Mutating an antibody Fv against a YmaF family protein

Target, a YmaF family protein from Bacillota: MYTKVKSDPAHNHGSVTHTSCEQGHVHQCLDVTGPAVPTSGGSHSHHSEGWVLYEDGHSHYYKAISGPALPINNNYHVHNWDFYTTMDAGHRHRISGPDMPAYGV

Starting heavy and light variable domains: VH: EVQLVESGGGLVQPGGSLRLSCAASGFTFSGSFIHWVRQAPGKGLEWVASIYPGYGLTSYADSVKGRFTISADTSKNTAYLQMNSLRAEDTAVYYCAREDFDQRLGDGKNALDYWGQGTLVTVSS VL: DIQMTQSPSSLSASVGDRVTITCRASQSVYRNFLAWYQQKPGKAPKLLIYSASSLQSGVPSRFSGSRSGTDFTLTISSLQPEDFATYYCQQYLTFSVFTFGQGTKVELK

Modelled complex:
């Protein structure tokens, strides 16, 4: 049995994660998404752009849109992300996985 | 191979409404940004609005907020610009254009790489 | 809110001339997210340069772009007859929100 996640344009999600390992390093990524944007079918998504933390003398930019809301309990949900950063210093990184849960309004 | 074809332009009176269409082909419509850019006669380019089809993410220039609505129908690969409360200063050629954006590749240009031919909107008594 | 000011507003040049057009941002811009477009009368704009200096596919190598601080420059190394047109810069402001410079008309002297 699935409980429908209540979306609210006033909420967003945090994230503390890291990139894929490329050329022997990762970058830490601290992010807060934009607000919820309705999608077809009654779900929502978020968008985000920003910089990963500097590592090995460089950084990368990212711009992405999440997957739909994925309920994890009655009042919490997450979104999956899967995207690449810009090509900088001869490489790029993948960022994937769920964001931090958000509570309904 | 990428094509964008605008339609729906014409003559309309001030305060009137008009809906423009942008039919897209040759790329993944639901995974790209579609933009409207206008150009008044003898003037420069002005960005109007953008949409990411499939999620309903929209943005508008201040000059059109509250009057224009951008939308998309992914089953028809078509974006729309609903223009209400039209004014004389809205007279322009309206272009639709694609922003090359694929987050799984990470190499977006943050630019408009393909443009339609434009459709003329004239707001006049 | 970033405004882009192009200079000059127009210029006259001869075939073979080196032409330089500048687009100045009113404040520091995010990375090199600036594009250049060419527009001929009665035609849609055509992308020439993206990310300040990257050449769009199919664009001749006589076109180049560069940046110094808040100044972005489009250079045509040897002007050709087909290059008489109006040129626009375009800045990325935030998630798919853009703004354009006012344009620079390049005319035959």
């Amino acid at each position: 049995m699935y409980t429908k996640v209540k979306s609210d344009p006033a909420h967003n999600h945090g994230s503390v994660t890291h990139t894929s390992c490329e050329q022997g390093h990762v970058h830490q990524c601290l992010d807060v998404t934009g607000p919820a944007v309705p999608t077809s079918g009654g779900s929502h998504s978020h968008h985000s752009e920003g910089w990963v933390l500097y590592e090995d003398g460089h950084s990368h930019y990212y711009k992405a849109i999440s997957g739909p809301a994925l309920p994890i309990n009655n009042n919490y949900h997450v979104h999956n992300w899967d995207f690449y950063t810009t090509m900088d210093a001869g490489h790029r990184h993948r960022i994937s996985g769920p964001d931090m849960p958000a509570y309904g309004v | 191979e990428v094509q964008l074809v605008e339609s729906g332009g014409g003559l309309v009176q001030p305060g009137g409404s008009l809906r423009l269409s942008c039919a897209a082909s040759g790329f993944t419509f639901s995974g790209s940004f579609i933009h409207w850019v206008r150009q008044a006669p003898g003037k420069g380019l002005e960005w109007v609005a953008s949409i990411y089809p499939g999620y309903g993410l929209t943005s508008y220039a201040d000059s059109v907020k509250g009057r224009f609505t951008i939308s998309a129908d992914t089953s028809k690969n078509t974006a729309y610009l609903q223009m209400n409360s039209l004014r004389a200063e809205d007279t322009a050629v309206y272009y639709c254009a694609r922003e090359d954006f694929d987050q799984r590749l990470g190499d977006g240009k943050n630019a408009l790489d393909y443009w339609g031919q434009g459709t003329l909107v004239t707001v006049s008594s | 809110d970033i405004q882009m000011t192009q200079s000059p507003s127009s210029l006259s040049a001869s075939v073979g001339d080196r032409v330089t057009i500048t687009c100045r941002a009113s404040q520091s811009v995010y990375r090199n997210f600036l594009a250049w477009y060419q527009q001929k009368p009665g035609k849609a704009p055509k992308l020439l340069i993206y990310s300040a200096s990257s050449l769009q596919s199919g664009v001749p190598s006589r076109f180049s772009g560069s940046r110094s601080g808040t100044d972005f420059t489009l250079t045509i190394s040897s002007l050709q007859p087909e290059d008489f047109a109006t040129y626009y810069c375009q800045q990325y402001l935030t998630f798919s929100v853009f703004t354009f410079g006012q344009g620079t008309k390049v005319e035959l002297k």

The site is mostly strand surface. The heavy chain's second CDR loop covers target Val37, His47 and Ile65, and its third runs from Lys63 toward Asp82, Tyr84 and Arg92. The light chain faces Glu49, Trp51 and Tyr61, and both chains reach Lys63. Residues labelled heavy or light are the antibody's, all others are the target's, and numbering is sequential along each chain. Every structure and binding change here is computed, not measured.

The first variant is heavy F101S + light F95Q. Heavy Phe101 rests on Lys63, Ala64 and Ile65, while light Phe95 covers His47 through Glu49 and also reaches Lys63 and Ile65. Against the starting design, the pair sharply lowers predicted affinity, and no reliable pose emerges. Two smaller polar side chains probably leave this central patch poorly covered.

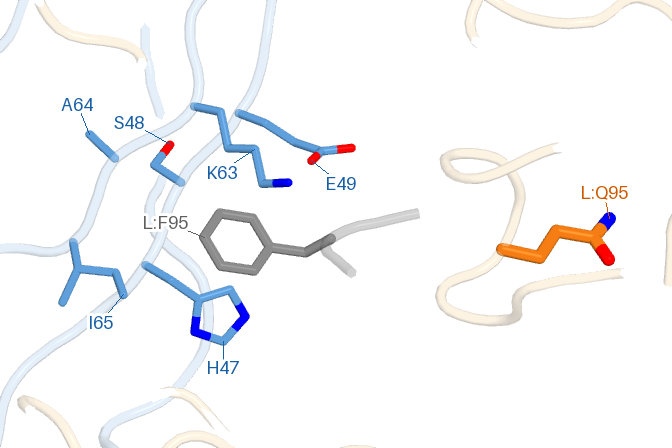
Light F95Q laid onto the earlier pose near His47, Glu49 and Lys63, with the old side chain gray, the new one orange and target residues blue. In every panel, a dashed line is a polar contact in that particular model; the text follows the consensus of the predictions, so the two can differ.

In heavy Y55N + heavy N110F + light T94R, heavy Tyr55 starts against Thr39, Ser45 and Ile65, heavy Asn110 hydrogen-bonds to Lys63, and light Thr94 grazes Glu49. The set is a predicted gain for binding and becomes the current lead. Heavy Asn55 hydrogen-bonds to Ser45, heavy Phe110 lies against Tyr61, Lys63 and Thr86, and light Arg94 reaches the Glu49 backbone. Light Tyr92 also gains a hydrogen bond to Lys63. Added nonpolar burial and new polar links could both contribute.

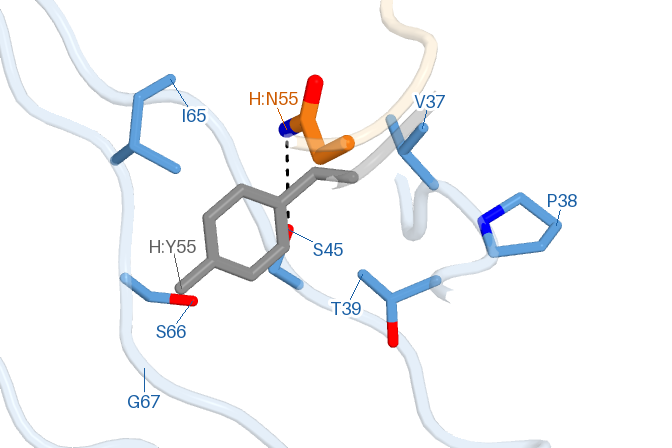
Heavy Y55N beside Thr39, Ser45 and Ile65.

Light R31Y + light Y92L replaces an arginine lying on Trp51 and Tyr61 and a tyrosine hydrogen-bonded to Glu49 and Lys63. As a result, much predicted affinity is lost. Light Tyr31 keeps both aromatic neighbours, but light Leu92 only brushes Tyr61, and light Arg94 lets go of Glu49. The broken polar network is the likelier cause.

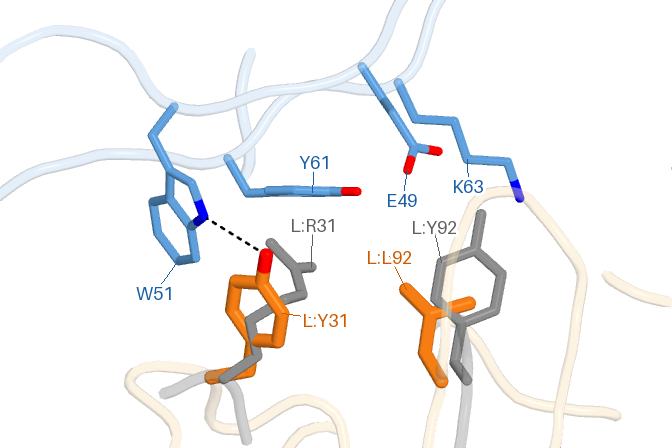
Light R31Y + light Y92L with Glu49, Trp51, Tyr61 and Lys63.

Heavy D107F + light Y92F changes an aspartate salt-bridged to Arg92 and the same tyrosine linking Glu49 and Lys63. In this variant the modelled hold on the target is far weaker, with no dependable pose. Phenylalanine keeps the tyrosine's ring but lacks its hydroxyl, which may matter, although the salt-bridging carboxylate goes too.

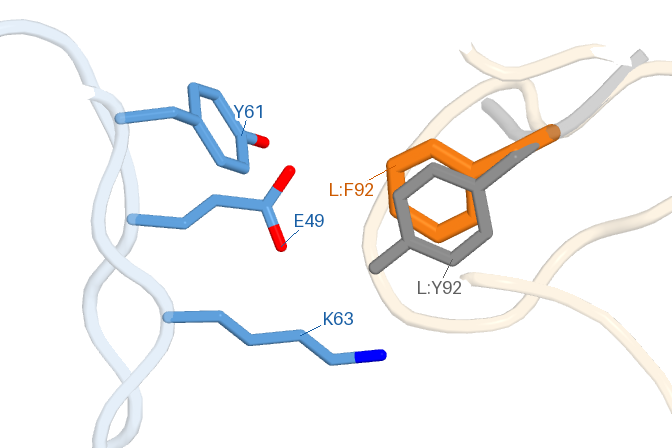
Light Y92F beside Glu49, Tyr61 and Lys63.

Next is heavy E99Q + light Y92E + light F95R. Heavy Glu99 salt-bridges Lys63, light Tyr92 bonds to Glu49 and Lys63, and light Phe95 sits on His47 and Glu49. Predicted binding afterwards is much weaker, and the model cannot place the antibody with confidence. Plausibly, Lys63 loses its charged partner while two flexible charged side chains fail to stand in for rings.

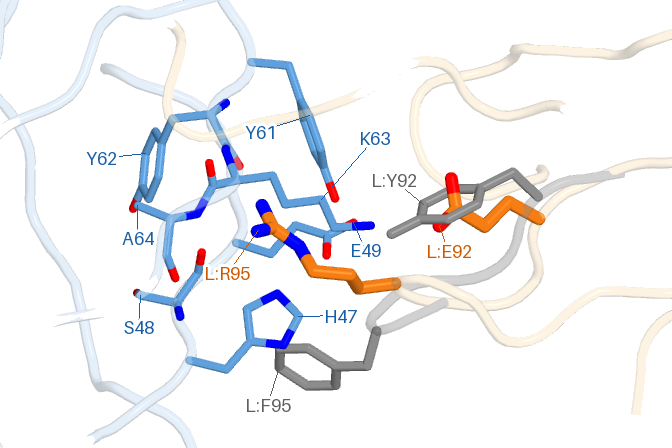
Light F95R + light Y92E laid onto the earlier pose near His47, Glu49 and Lys63.

Heavy L57Y + heavy Q103T + light Y30S touches three regions. Heavy Leu57 meets Val37 and His47, heavy Gln103 contacts Ala64 and Phe83 and bonds to the backbone of Ile65, Asp82 and Tyr84, and light Tyr30 leans on Trp51. Relative to the current lead, predicted affinity stays near baseline, and the lead is kept. Heavy Tyr57 extends to Ser45, His46 and Ile65, whereas heavy Thr103 has no lasting contact and light Ser30 hardly reaches Trp51. Gains and losses may cancel.

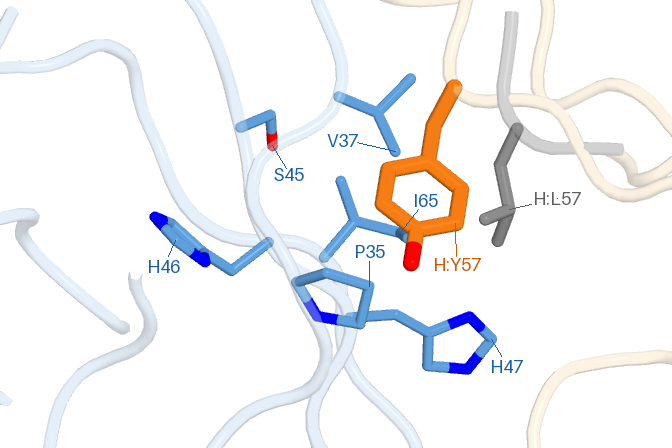
Heavy L57Y among Val37, Ser45, His46, His47 and Ile65.

In heavy G106S + light Y92N + light R94H, the glycine skims Tyr84 through Thr86 and Arg92, the tyrosine bridges Glu49 and Lys63, and the arginine binds the Glu49 backbone. The combination is a large predicted loss for binding. Heavy Ser106 makes a backbone hydrogen bond to Arg92, but heavy Leu105 loses its own. Light Asn92 and light His94 make only glancing contact, probably being too short to keep the old bonds.

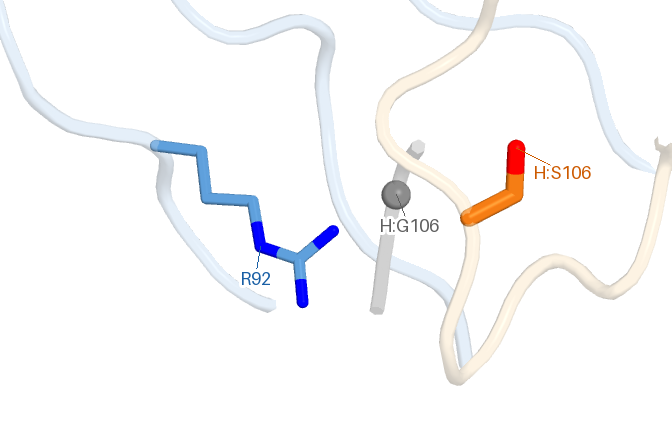
Heavy G106S near Arg92, with the old binder laid onto the new pose.

Heavy L57F + heavy R104Y + heavy G108F replaces the leucine on Val37 and His47, an arginine grazing Tyr84, and a glycine with no consistent contact. Predicted affinity is gained, and this variant becomes the current lead. Heavy Phe57 keeps the leucine's partners, heavy Tyr104 settles against Asp82, and heavy Phe108 covers Lys63 and Thr86. Heavy Asn55 adds a hydrogen bond to His47. The rings seem to fill underused space, though their separate shares are unknown.

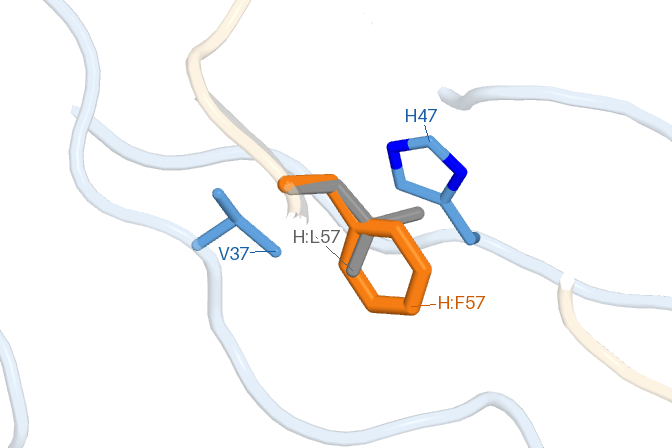
Heavy L57F against Val37 and His47.

Heavy G106F + heavy F110K alters the glycine skirting Tyr84 through Met87 and the ring lying on Tyr61 and Thr86. The modelled hold on the target is far weaker, and no trustworthy pose is found. Position 106 may have little room for a side chain, and lysine at 110 would trade a broad nonpolar face for a positive charge near Lys63.

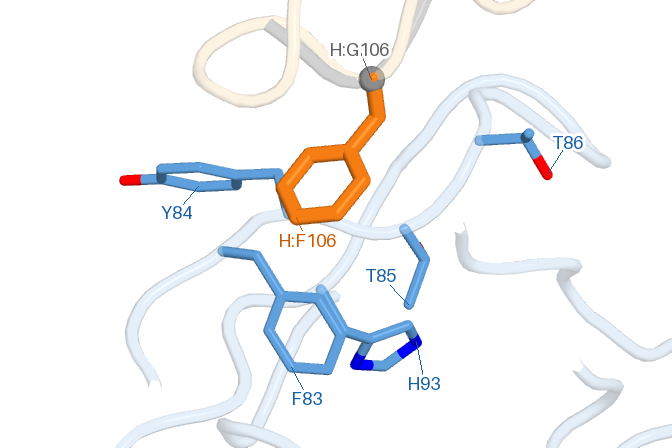
Heavy G106F laid onto the earlier pose near Tyr84, Thr85 and Thr86.

In heavy Y52R + heavy Y104P, the first tyrosine spans His47 and Ile65 and the second rests on Asp82. Predicted binding after the change is weaker. Heavy Arg52 keeps only Ile65, and heavy Asn55 loses its bond to Ser45. Heavy Pro104 gains a backbone bond to Tyr84 as heavy Gln103 loses one. Reduced packing at His47 and Asp82 is a reasonable explanation.

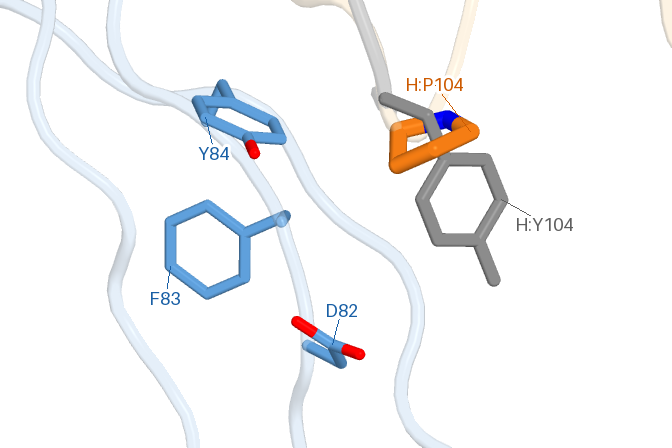
Heavy Y104P beside Asp82, Phe83 and Tyr84.

Heavy F33L + light R31M + light R94L follows. Heavy Phe33 touches His47 and Lys63, light Arg31 lies on Trp51, and light Arg94 bonds to the backbone of Val32 and Glu49. Compared with the current lead, the set lowers predicted affinity. Light Met31 keeps Trp51, but heavy Leu33 scarcely reaches Lys63, and light Leu94 meets Glu49 without hydrogen bonds. The leucines apparently cannot replace the ring's breadth or the arginine's donor groups.

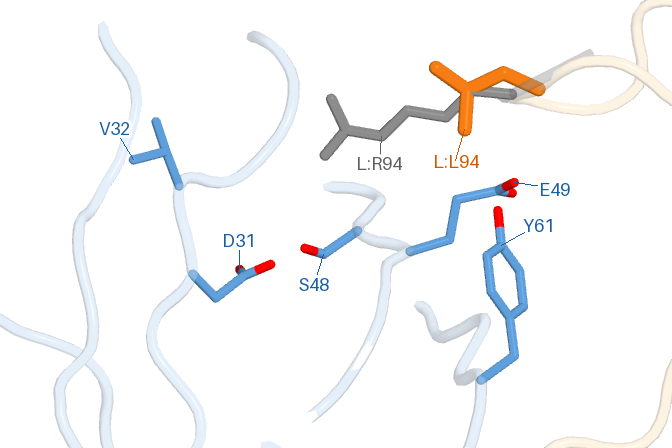
Light R94L near Val32, Ser48 and Glu49.

Heavy Y104R + light Y30F + light F33K changes the tyrosine on Asp82, a tyrosine now hydrogen-bonded to Tyr54, and a phenylalanine against Trp51 and Tyr61. This is a large predicted loss for binding. Heavy Arg104 only grazes Arg92, while light Phe30 and light Lys33 both contact Tyr61 alone. Uncovering Trp51 and placing a charge on this aromatic patch may be costly, as may leaving Asp82.

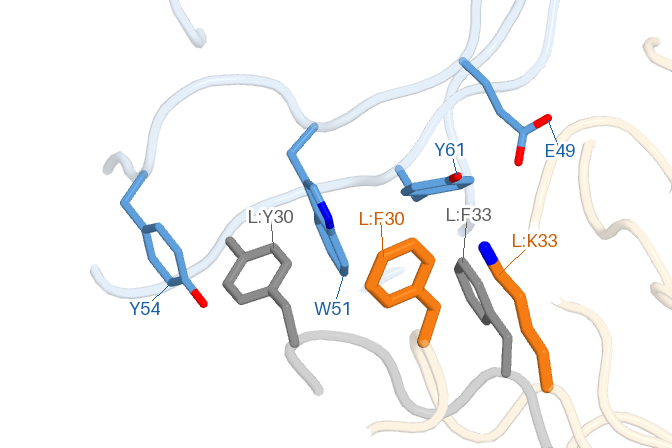
Light F33K + light Y30F with Trp51, Tyr54 and Tyr61.

Light Y30R + light F33I revisits the tyrosine bonded to Tyr54 and the ring on Trp51 and Tyr61. Predicted affinity is gained, making this the current lead. Light Arg30 lies against Trp51, and light Ile33 keeps both aromatic partners. Light Tyr92 now also meets Tyr61, and light Arg94 adds a salt bridge to Asp31 and a hydrogen bond to Ser48. Arginine often stacks well on tryptophan, and the compact isoleucine may let the light chain sit closer.

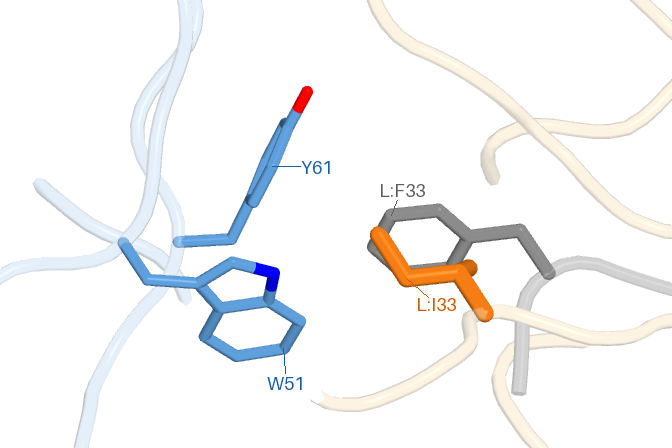
Light F33I against Trp51 and Tyr61.

In heavy Y52K + heavy Y104H + heavy G106D, the old residues are the tyrosine on His47 and Ile65, the tyrosine on Asp82, and the glycine skimming Tyr84 through Met87 and Arg92. The modelled hold on the target is weaker. Heavy His104 keeps Asp82 and bonds to its backbone, but heavy Asp106 forms no salt bridge with Arg92. Heavy Lys52 retains only Ile65, and heavy Asn55 leaves Val37 and His47. As with arginine at 52, exposing His47 may be the problem.

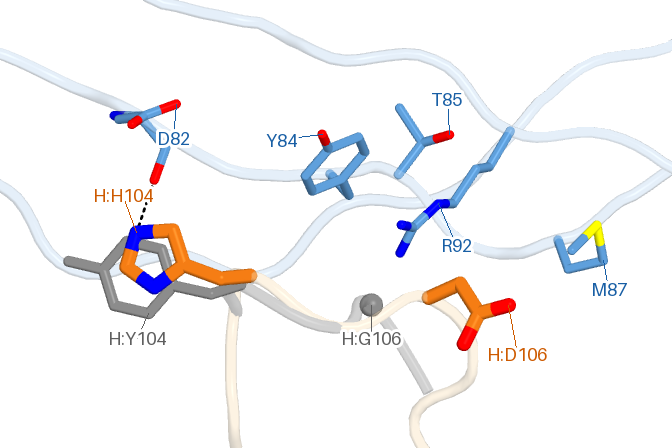
Heavy Y104H + heavy G106D near Asp82, Tyr84 and Arg92.

Heavy Y52N + heavy F57S + light Y92N replaces the two rings flanking His47 and the tyrosine touching Glu49, Tyr61 and Lys63. Predicted binding is much weaker, and the pose is unresolved. The small polar replacements probably lack the surface and reach to hold either region.

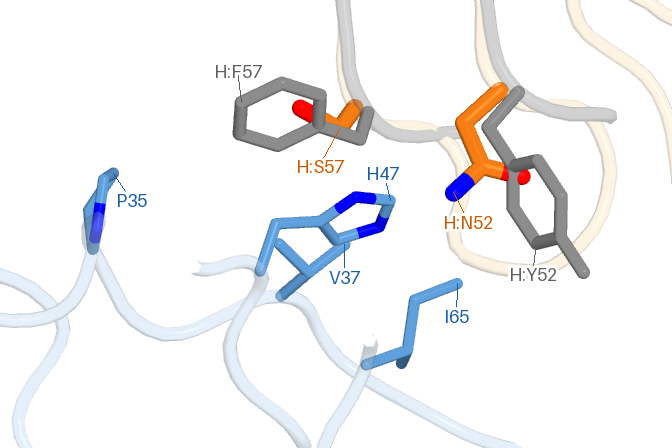
Heavy F57S + heavy Y52N laid onto the earlier pose near Val37, His47 and Ile65.

The best design carries heavy Y55N + L57F + R104Y + G108F + N110F and light Y30R + F33I + T94R. It has a confidently modelled interface and is predicted to bind far better than the start.

Final sequences: VH: EVQLVESGGGLVQPGGSLRLSCAASGFTFSGSFIHWVRQAPGKGLEWVASIYPGNGFTSYADSVKGRFTISADTSKNTAYLQMNSLRAEDTAVYYCAREDFDQYLGDFKFALDYWGQGTLVTVSS VL: DIQMTQSPSSLSASVGDRVTITCRASQSVRRNILAWYQQKPGKAPKLLIYSASSLQSGVPSRFSGSRSGTDFTLTISSLQPEDFATYYCQQYLRFSVFTFGQGTKVELK

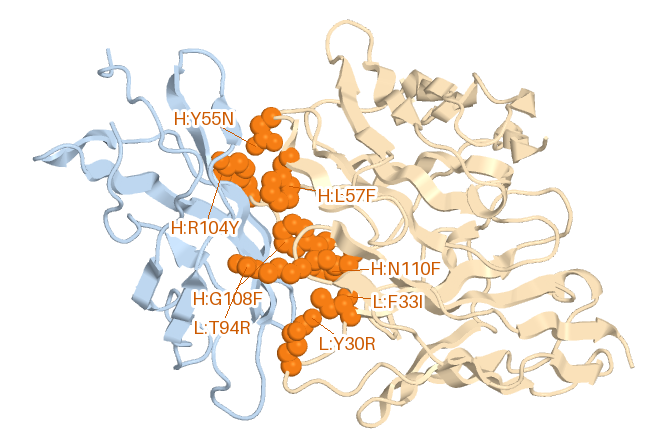
The final complex, with the target pale blue, the binder pale orange and the changed side chains as orange spheres.

The predictions favor surrounding Lys63 with both polar partners and rings: heavy Glu99, light Tyr92 and light Ser96 engage its charged tip, while heavy Phe33, Phe101, Phe108 and Phe110 pack around it. Around Val37, His47 and Ile65, they favor aromatics at heavy 52 and 57 and light 95, with a hydrogen-bonding asparagine at heavy 55. Light Arg94 suits Asp31 and Glu49, light Arg30 and Ile33 suit the Trp51 and Tyr61 patch, and heavy Tyr104 covers Asp82. Heavy Gln103 makes many contacts but appears replaceable alongside other changes.

They disfavor replacing light Tyr92 or heavy Tyr52, adding a side chain at heavy Gly106, putting lysine at light 33 or heavy 110, and swapping central rings for small polar residues. Every variant combines mutations, so these preferences for single positions remain inferences.